# Substitutions in a minibinder against prophage pi2 protein 40

The target was prophage pi2 protein 40. Its binding site comprised largely nonpolar helical surfaces and an adjoining loop.

Target sequence: MEKTILISGKEVRLKNTGSFALRYKEQFGKNPISEIMGMIEVFKDMDIDSISPELDLGDLKKIDFDVFYNVTWTMAKTADKSIVSPLDWLDEFDEFPIIDILPEVMDMLIQSFTSTIQSKKNMNHPAMKR

Starting sequence of the 69-residue, two-helix minibinder: SEEEMIEIFGALFKVLIELLRIVIILIKIAQRGGESTEEDERERREAVRRLRKYLIILKELVKEFEESQ

Backbone model:
Amino acid sequence: MEKTILISGKEVRLKNTGSFALRYKEQFGKNPISEIMGMIEVFKDMDIDSISPELDLGDLKKIDFDVFYNVTWTMAKTADKSIVSPLDWLDEFDEFPIIDILPEVMDMLIQSFTSTIQSKKNMNHPAMKR
Amino acid sequence: SEEEMIEIFGALFKVLIELLRIVIILIKIAQRGGESTEEDERERREAVRRLRKYLIILKELVKEFEESQ
Repeated sequence: MEKTILISGKEVRLKNTGSFALRYKEQFGKNPISEIMGMIEVFKDMDIDSISPELDLGDLKKIDFDVFYNVTWTMAKTADKSIVSPLDWLDEFDEFPIIDILPEVMDMLIQSFTSTIQSKKNMNHPAMKR
Repeated sequence: SEEEMIEIFGALFKVLIELLRIVIILIKIAQRGGESTEEDERERREAVRRLRKYLIILKELVKEFEESQ
């Protein structure tokens, strides 16, 4: 799956293939699925009432947001092998608006799961109902 | 089921987006020496409201998933 997005006025190609987890682990030494699943565990136990506008940065330090920069770099590197190391790459942008980038990157991951499920549904049921 | 996992991931990503919004707002305030603007406070309140909503949804989806095991 491929798409091109704009980051600080530059076109960035993103590609997600079956190699995603291995390329991520090769560069960052971590399993990206385990990191994401660990976040679910943090939020599953989080007290809703403890979330307030006065929430300070110390309370958020338990959440490692680096995974989202790393996912973006991994998809960019997969699309374009000339992409340099993660920090050197991030320095090429005047701004790296992760808030705007994250939905695009996560949509690529979710769409891969959706396509698999939709194909499975079509084989088992929905076409036959119509 | 796969559908339940897709819903859980969708809710998780919405929670994460709102958390990132809050973090960015807090960093901006810190960079200005702790002075927040009315717009900063409004944006933070709205992000917190959405965060609470999506977190409730996420917890319900995870509970339903665990009960279906």

All structures and binding outcomes here were computed rather than measured. Each variant was made from, and compared with, the best design so far, called the template.

## p.Glu3Met

With p.Glu3Met, predicted binding stayed about level, so the template was unchanged. Near the start of binder helix 1, glutamate had formed a salt bridge with target Lys121, whereas methionine only grazed target Ile117. The bridge appeared dispensable.

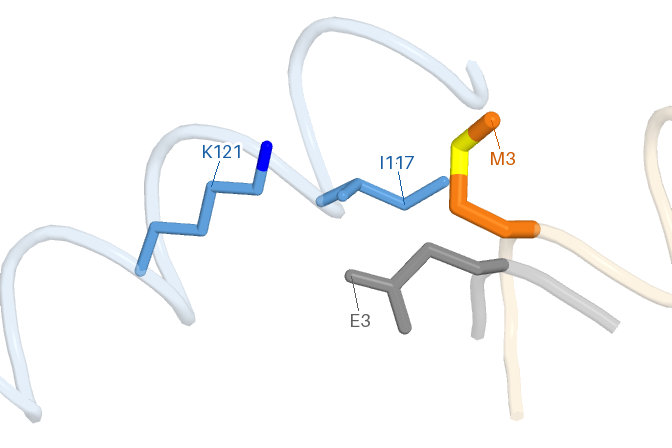
The p.Glu3Met substitution, with the old side chain gray, the new one orange, and target Ile117 and Lys121 blue. Each close-up shows one of several predicted models, with close polar atoms joined by dashes; some don't hold up in repeat predictions, and the text doesn't count them.

## p.Phe9Leu

The p.Phe9Leu variant was computed to be beneficial and became the template. In helix 1, phenylalanine had touched target Met37, Ile40 and Phe113; leucine kept only Phe113. Meanwhile, binder Arg44 and Lys59 gained hydrogen bonds to the target backbone at Leu55 and Lys44, respectively. The smaller side chain may have let the binder settle better.

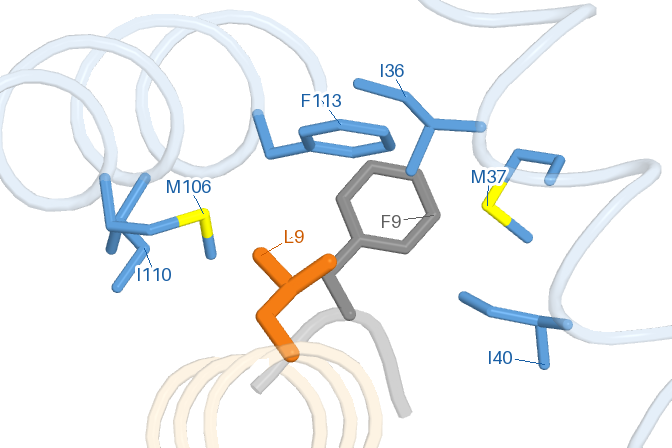
Binder p.Phe9Leu beside target Met37, Ile40 and Phe113.

## p.Lys59Phe

The p.Lys59Phe substitution was predicted to impair binding and was discarded. This helix 2 lysine had lain against target Lys44 and Ile48 and hydrogen-bonded to the target backbone at Lys44 and Met46. The variant could not be placed reliably, perhaps because a phenyl ring cannot donate those bonds.

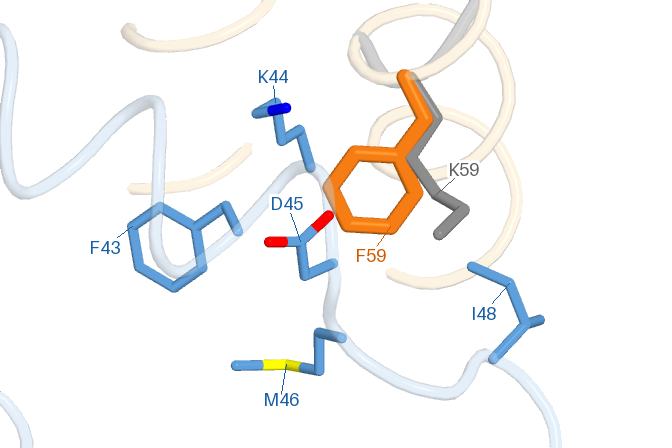
Binder p.Lys59Phe, overlaid on the template's pose, near target Lys44, Met46 and Ile48.

## p.Leu16Pro

The p.Leu16Pro variant's estimated affinity was lower than the template's, so leucine stayed. From the middle of helix 1, it had contacted target Met39, Phe43, Phe65 and Phe68. No dependable binding geometry emerged with proline, which lacks a backbone amide hydrogen and probably distorted the helix.

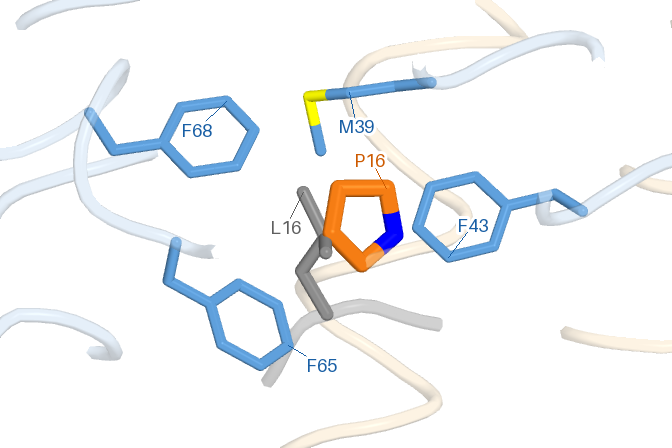
Binder p.Leu16Pro among target Met39, Phe43, Phe65 and Phe68.

## p.Leu26Phe

Predicted binding dropped with p.Leu26Phe, which was not kept. Late in helix 1, leucine had rested against target Asp56 and Leu57, but phenylalanine found no lasting partner. Despite some gains elsewhere, binder Val23 lost target Leu60 and binder Arg44 lost its bond to target Leu55, suggesting that the ring fitted poorly beside the loop.

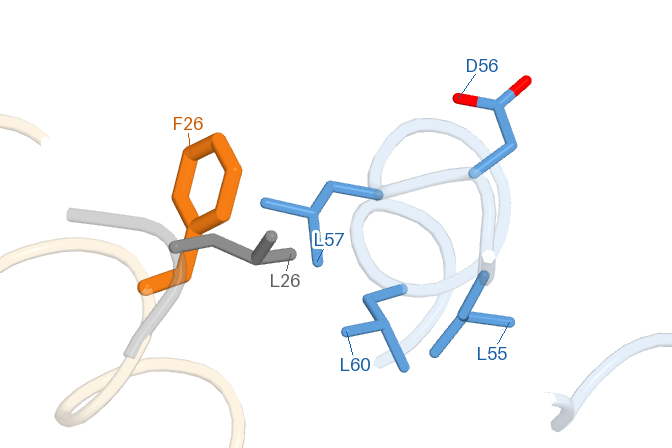
Binder p.Leu26Phe near target Asp56, Leu57 and Leu60.

## p.Arg45Gln

The p.Arg45Gln variant was computed to be inconsequential, and the template stood. Arginine in helix 2 had leaned on target Pro53, which glutamine only brushed. That contact seemingly contributed little, although a new one between binder Met5 and target Met37 may have compensated.

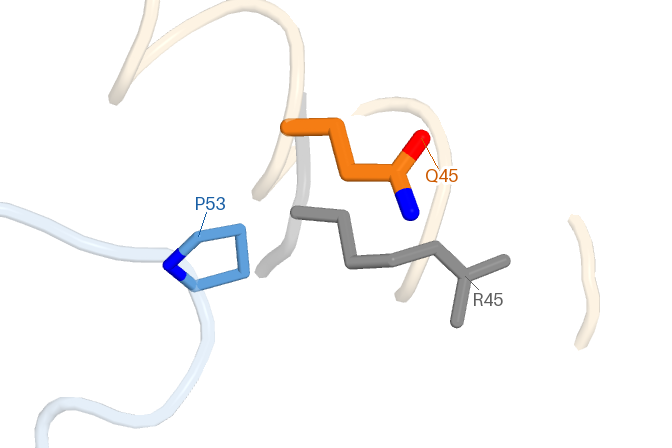
Binder p.Arg45Gln beside target Pro53.

## p.Leu51Asn

The p.Leu51Asn substitution was predicted to impair binding severely and was rejected. Leucine in helix 2 had met Ile51 of the target loop; with asparagine, the binder's placement became uncertain. A polar amide was presumably a poor partner for that hydrocarbon side chain.

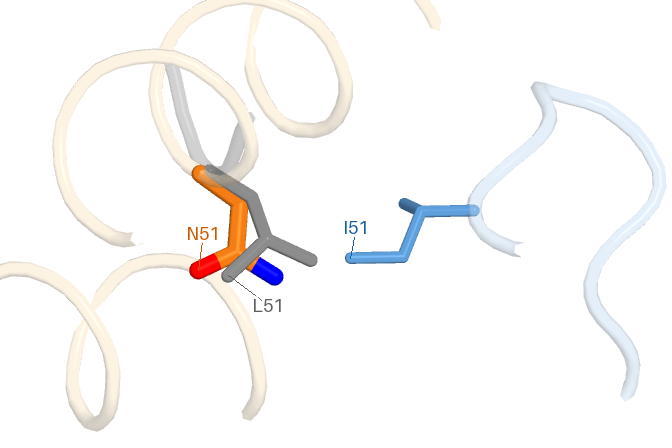
Binder p.Leu51Asn, overlaid on the template's pose, beside target Ile51.

## p.Leu12Phe

The estimated affinity of p.Leu12Phe exceeded the template's, and the substitution was carried forward. Leucine in helix 1 had reached target Ile40 and Phe43; phenylalanine kept both and added Ile36, Met39 and Phe68. Binder Phe13 also gained target Phe68 and Leu109. The ring probably filled a hydrophobic hollow more completely.

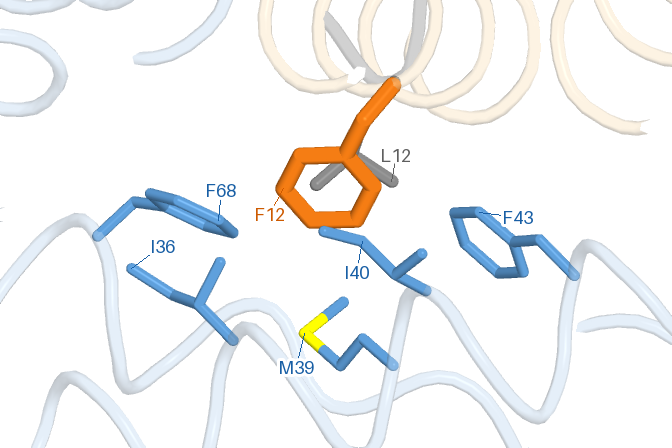
Binder p.Leu12Phe among target Ile36, Met39, Ile40, Phe43 and Phe68.

## p.Glu2Gln

Predicted binding rose with p.Glu2Gln, which joined the template. At the tip of helix 1, glutamate had touched target Thr114, while glutamine met target Ile117. Removing a charge beside a nonpolar surface may have helped, but the contacts offered no clear explanation.

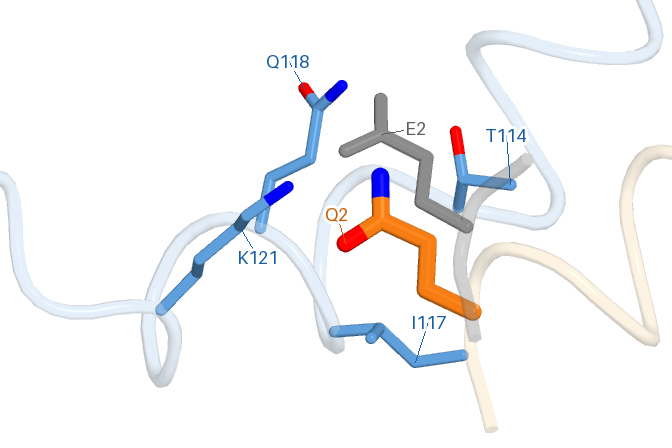
Binder p.Glu2Gln near target Thr114 and Ile117.

## p.Leu51Trp

The p.Leu51Trp variant was computed to be strongly detrimental and was dropped. Tryptophan retained leucine's contact with target Ile51 and added Ile48. Other contacts formed too, but binder Ile22, Leu26 and Val48 lost target Leu60, Asp56 and Ser52, respectively. The bulky ring may have disturbed the fit along the loop.

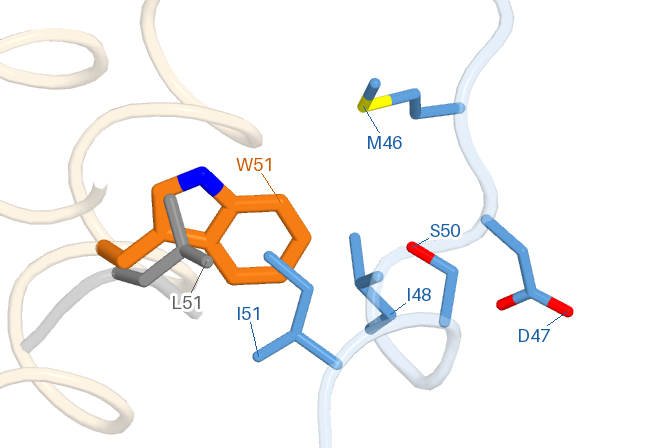
Binder p.Leu51Trp beside target Ile48 and Ile51.

## p.Leu16Ser

The p.Leu16Ser substitution was predicted to improve binding and entered the template. Leucine had by then contacted target Phe43, Phe65, Phe68 and Leu102; serine kept only Phe68. However, binder Phe13 and Ile17 both gained target Leu102, and the latter also reached target Pro103. A small residue may have let its neighbors approach without proline's backbone strain.

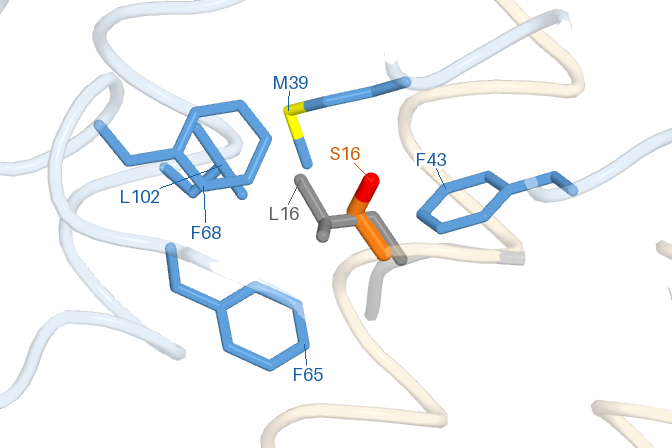
Binder p.Leu16Ser among target Phe43, Phe65, Phe68 and Leu102.

## p.Arg44Lys

The p.Arg44Lys variant's estimated affinity was close to the template's, so arginine remained. From helix 2, it had only skimmed target Pro53 and Leu55. Lysine lay against that proline and hydrogen-bonded to its backbone, but such a bond competes with water and may have brought little net gain.

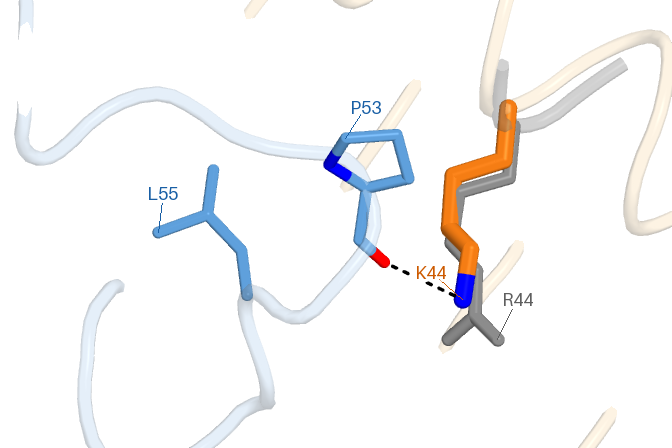
Binder p.Arg44Lys near target Pro53 and Leu55.

## p.Leu20Gly

Predicted binding fell with p.Leu20Gly, which was set aside. Leucine in helix 1 had nestled among target Phe65, Phe68, Ile98 and Ile99, whereas glycine scarcely reached Phe65 and Ile99. Losing the side chain probably left a cavity and may have loosened the helix.

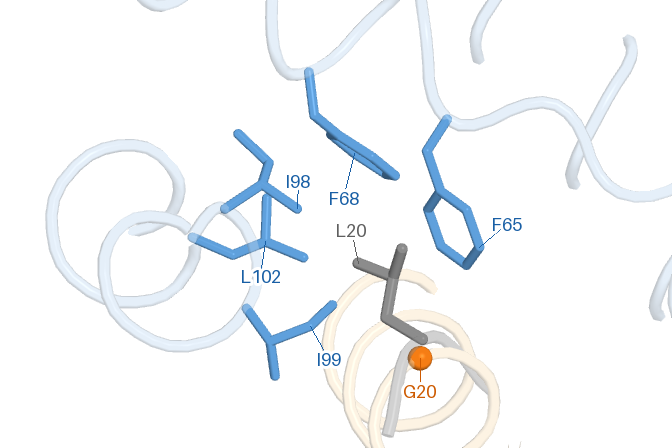
Binder p.Leu20Gly among target Phe65, Phe68, Ile98 and Ile99.

## p.Ser36Ala

The p.Ser36Ala variant was computed to be neutral and was not adopted. Neither residue made a persistent target contact from the loop joining the binder's helices, which plausibly explained the indifference.

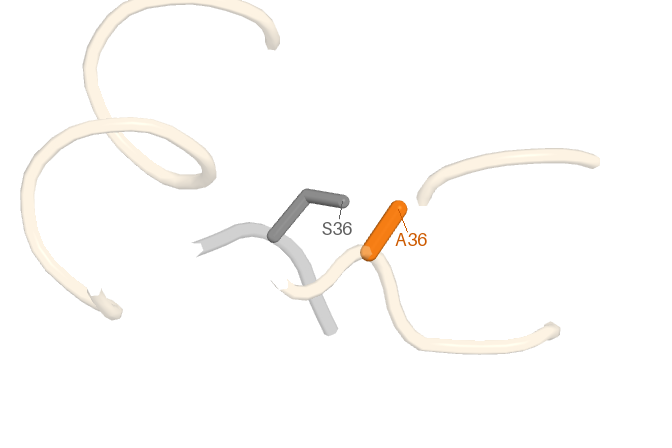
Binder p.Ser36Ala, with no target residue near enough to draw.

## p.Leu9Gln

The p.Leu9Gln substitution was predicted to weaken binding greatly and was discarded. In this template, leucine sat against target Ile110 and Phe113; glutamine yielded no trustworthy complex. Burying an amide against these nonpolar residues would likely have left its hydrogen bonds unsatisfied.

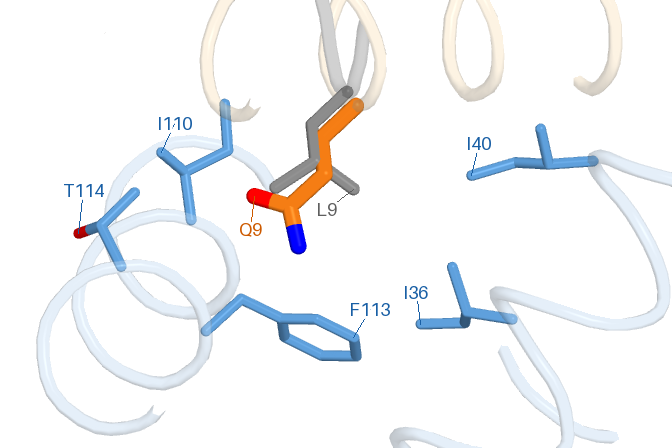
Binder p.Leu9Gln, overlaid on the template's pose, near target Ile110 and Phe113.

## p.Ile8Gln

The estimated affinity of p.Ile8Gln was far below the template's, so isoleucine was retained. It had covered target Ile40 from helix 1, and with glutamine the binder could not be positioned with confidence. Even this limited contact appeared to need a nonpolar side chain.

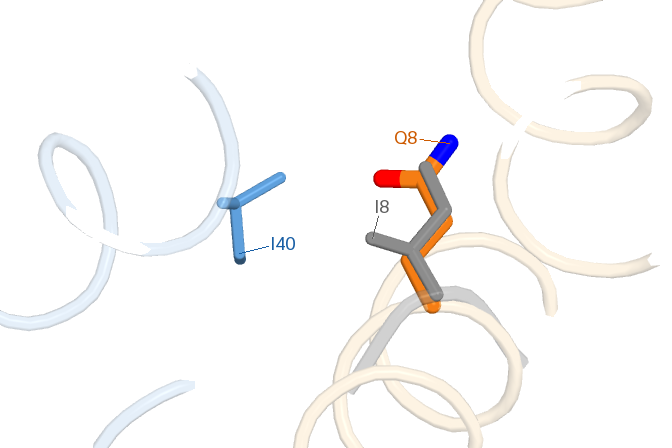
Binder p.Ile8Gln, overlaid on the template's pose, beside target Ile40.

## p.Leu19Phe

Predicted binding held roughly steady with p.Leu19Phe, leaving the template unchanged. Leucine in helix 1 had contacted target Phe43, Ile63 and Phe65, and phenylalanine added Met46, Ile51 and Leu60. The contacts did not explain why the wider reach brought no benefit.

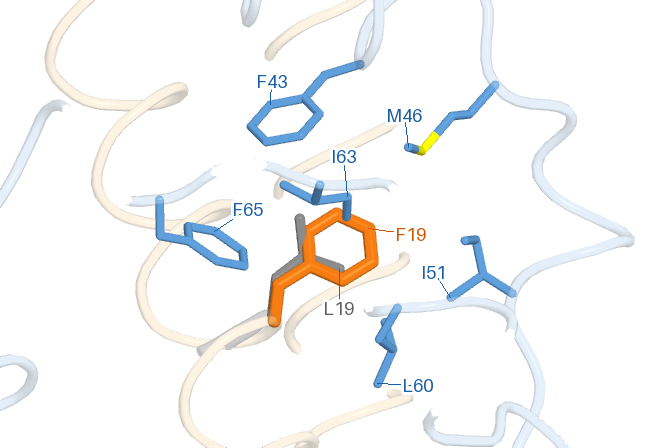
Binder p.Leu19Phe among target Phe43, Met46, Ile51, Leu60, Ile63 and Phe65.

## p.Leu9Phe

The p.Leu9Phe variant was computed to be highly detrimental, and leucine stayed. Restoring the original phenylalanine preserved contact with target Phe113 but traded Ile110 for Ile40. Together with the glutamine result, this suggested that the position suited a nonpolar side chain of moderate size.

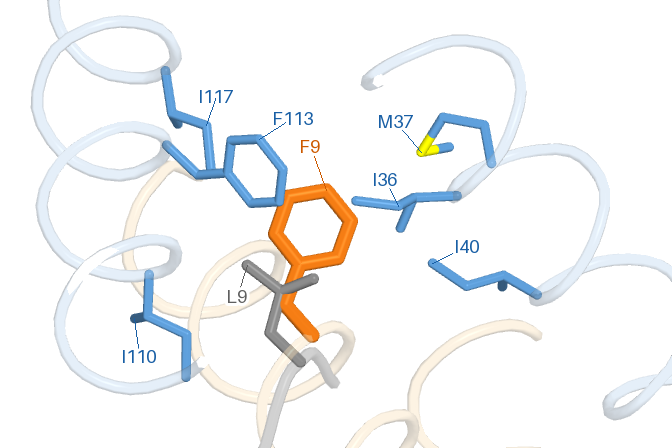
Binder p.Leu9Phe near target Ile40, Ile110 and Phe113.

## The final design

The best design combined p.Glu2Gln, p.Phe9Leu, p.Leu12Phe and p.Leu16Ser. It was predicted to bind far better than the starting design, with a confidently modeled interface.

Final sequence: SQEEMIEILGAFFKVSIELLRIVIILIKIAQRGGESTEEDERERREAVRRLRKYLIILKELVKEFEESQ

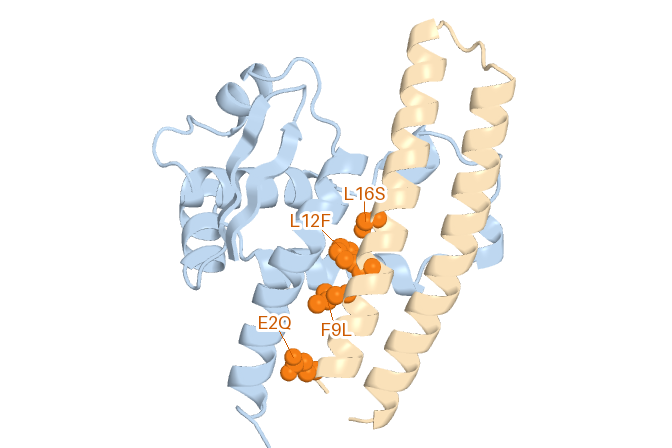
The final complex, with the target pale blue, the binder pale orange and the substituted side chains as orange spheres.

## What the predictions favored

The predictions favored a nonpolar face on binder helix 1, sized position by position: isoleucine at 8 against target Ile40, leucine at 9 against target Ile110 and Phe113, phenylalanine at 12 reaching target Phe43 and Phe68, and leucine at 20 against target Phe65 and Ile99. Small serine was preferred at binder position 16 and neutral glutamine at 2, while 19 accepted leucine or phenylalanine.

Along the target loop, the models favored leucines at binder positions 26 and 51, and a lysine at 59 able to hydrogen-bond to the target backbone. The substitutions tried at binder positions 3, 36, 44 and 45 mattered little.

Extra contacts alone did not ensure better predicted binding. The changes to avoid in the binder were polar amides at 8, 9 and 51, aromatic rings at 9, 26, 51 and 59, proline at 16 and glycine at 20.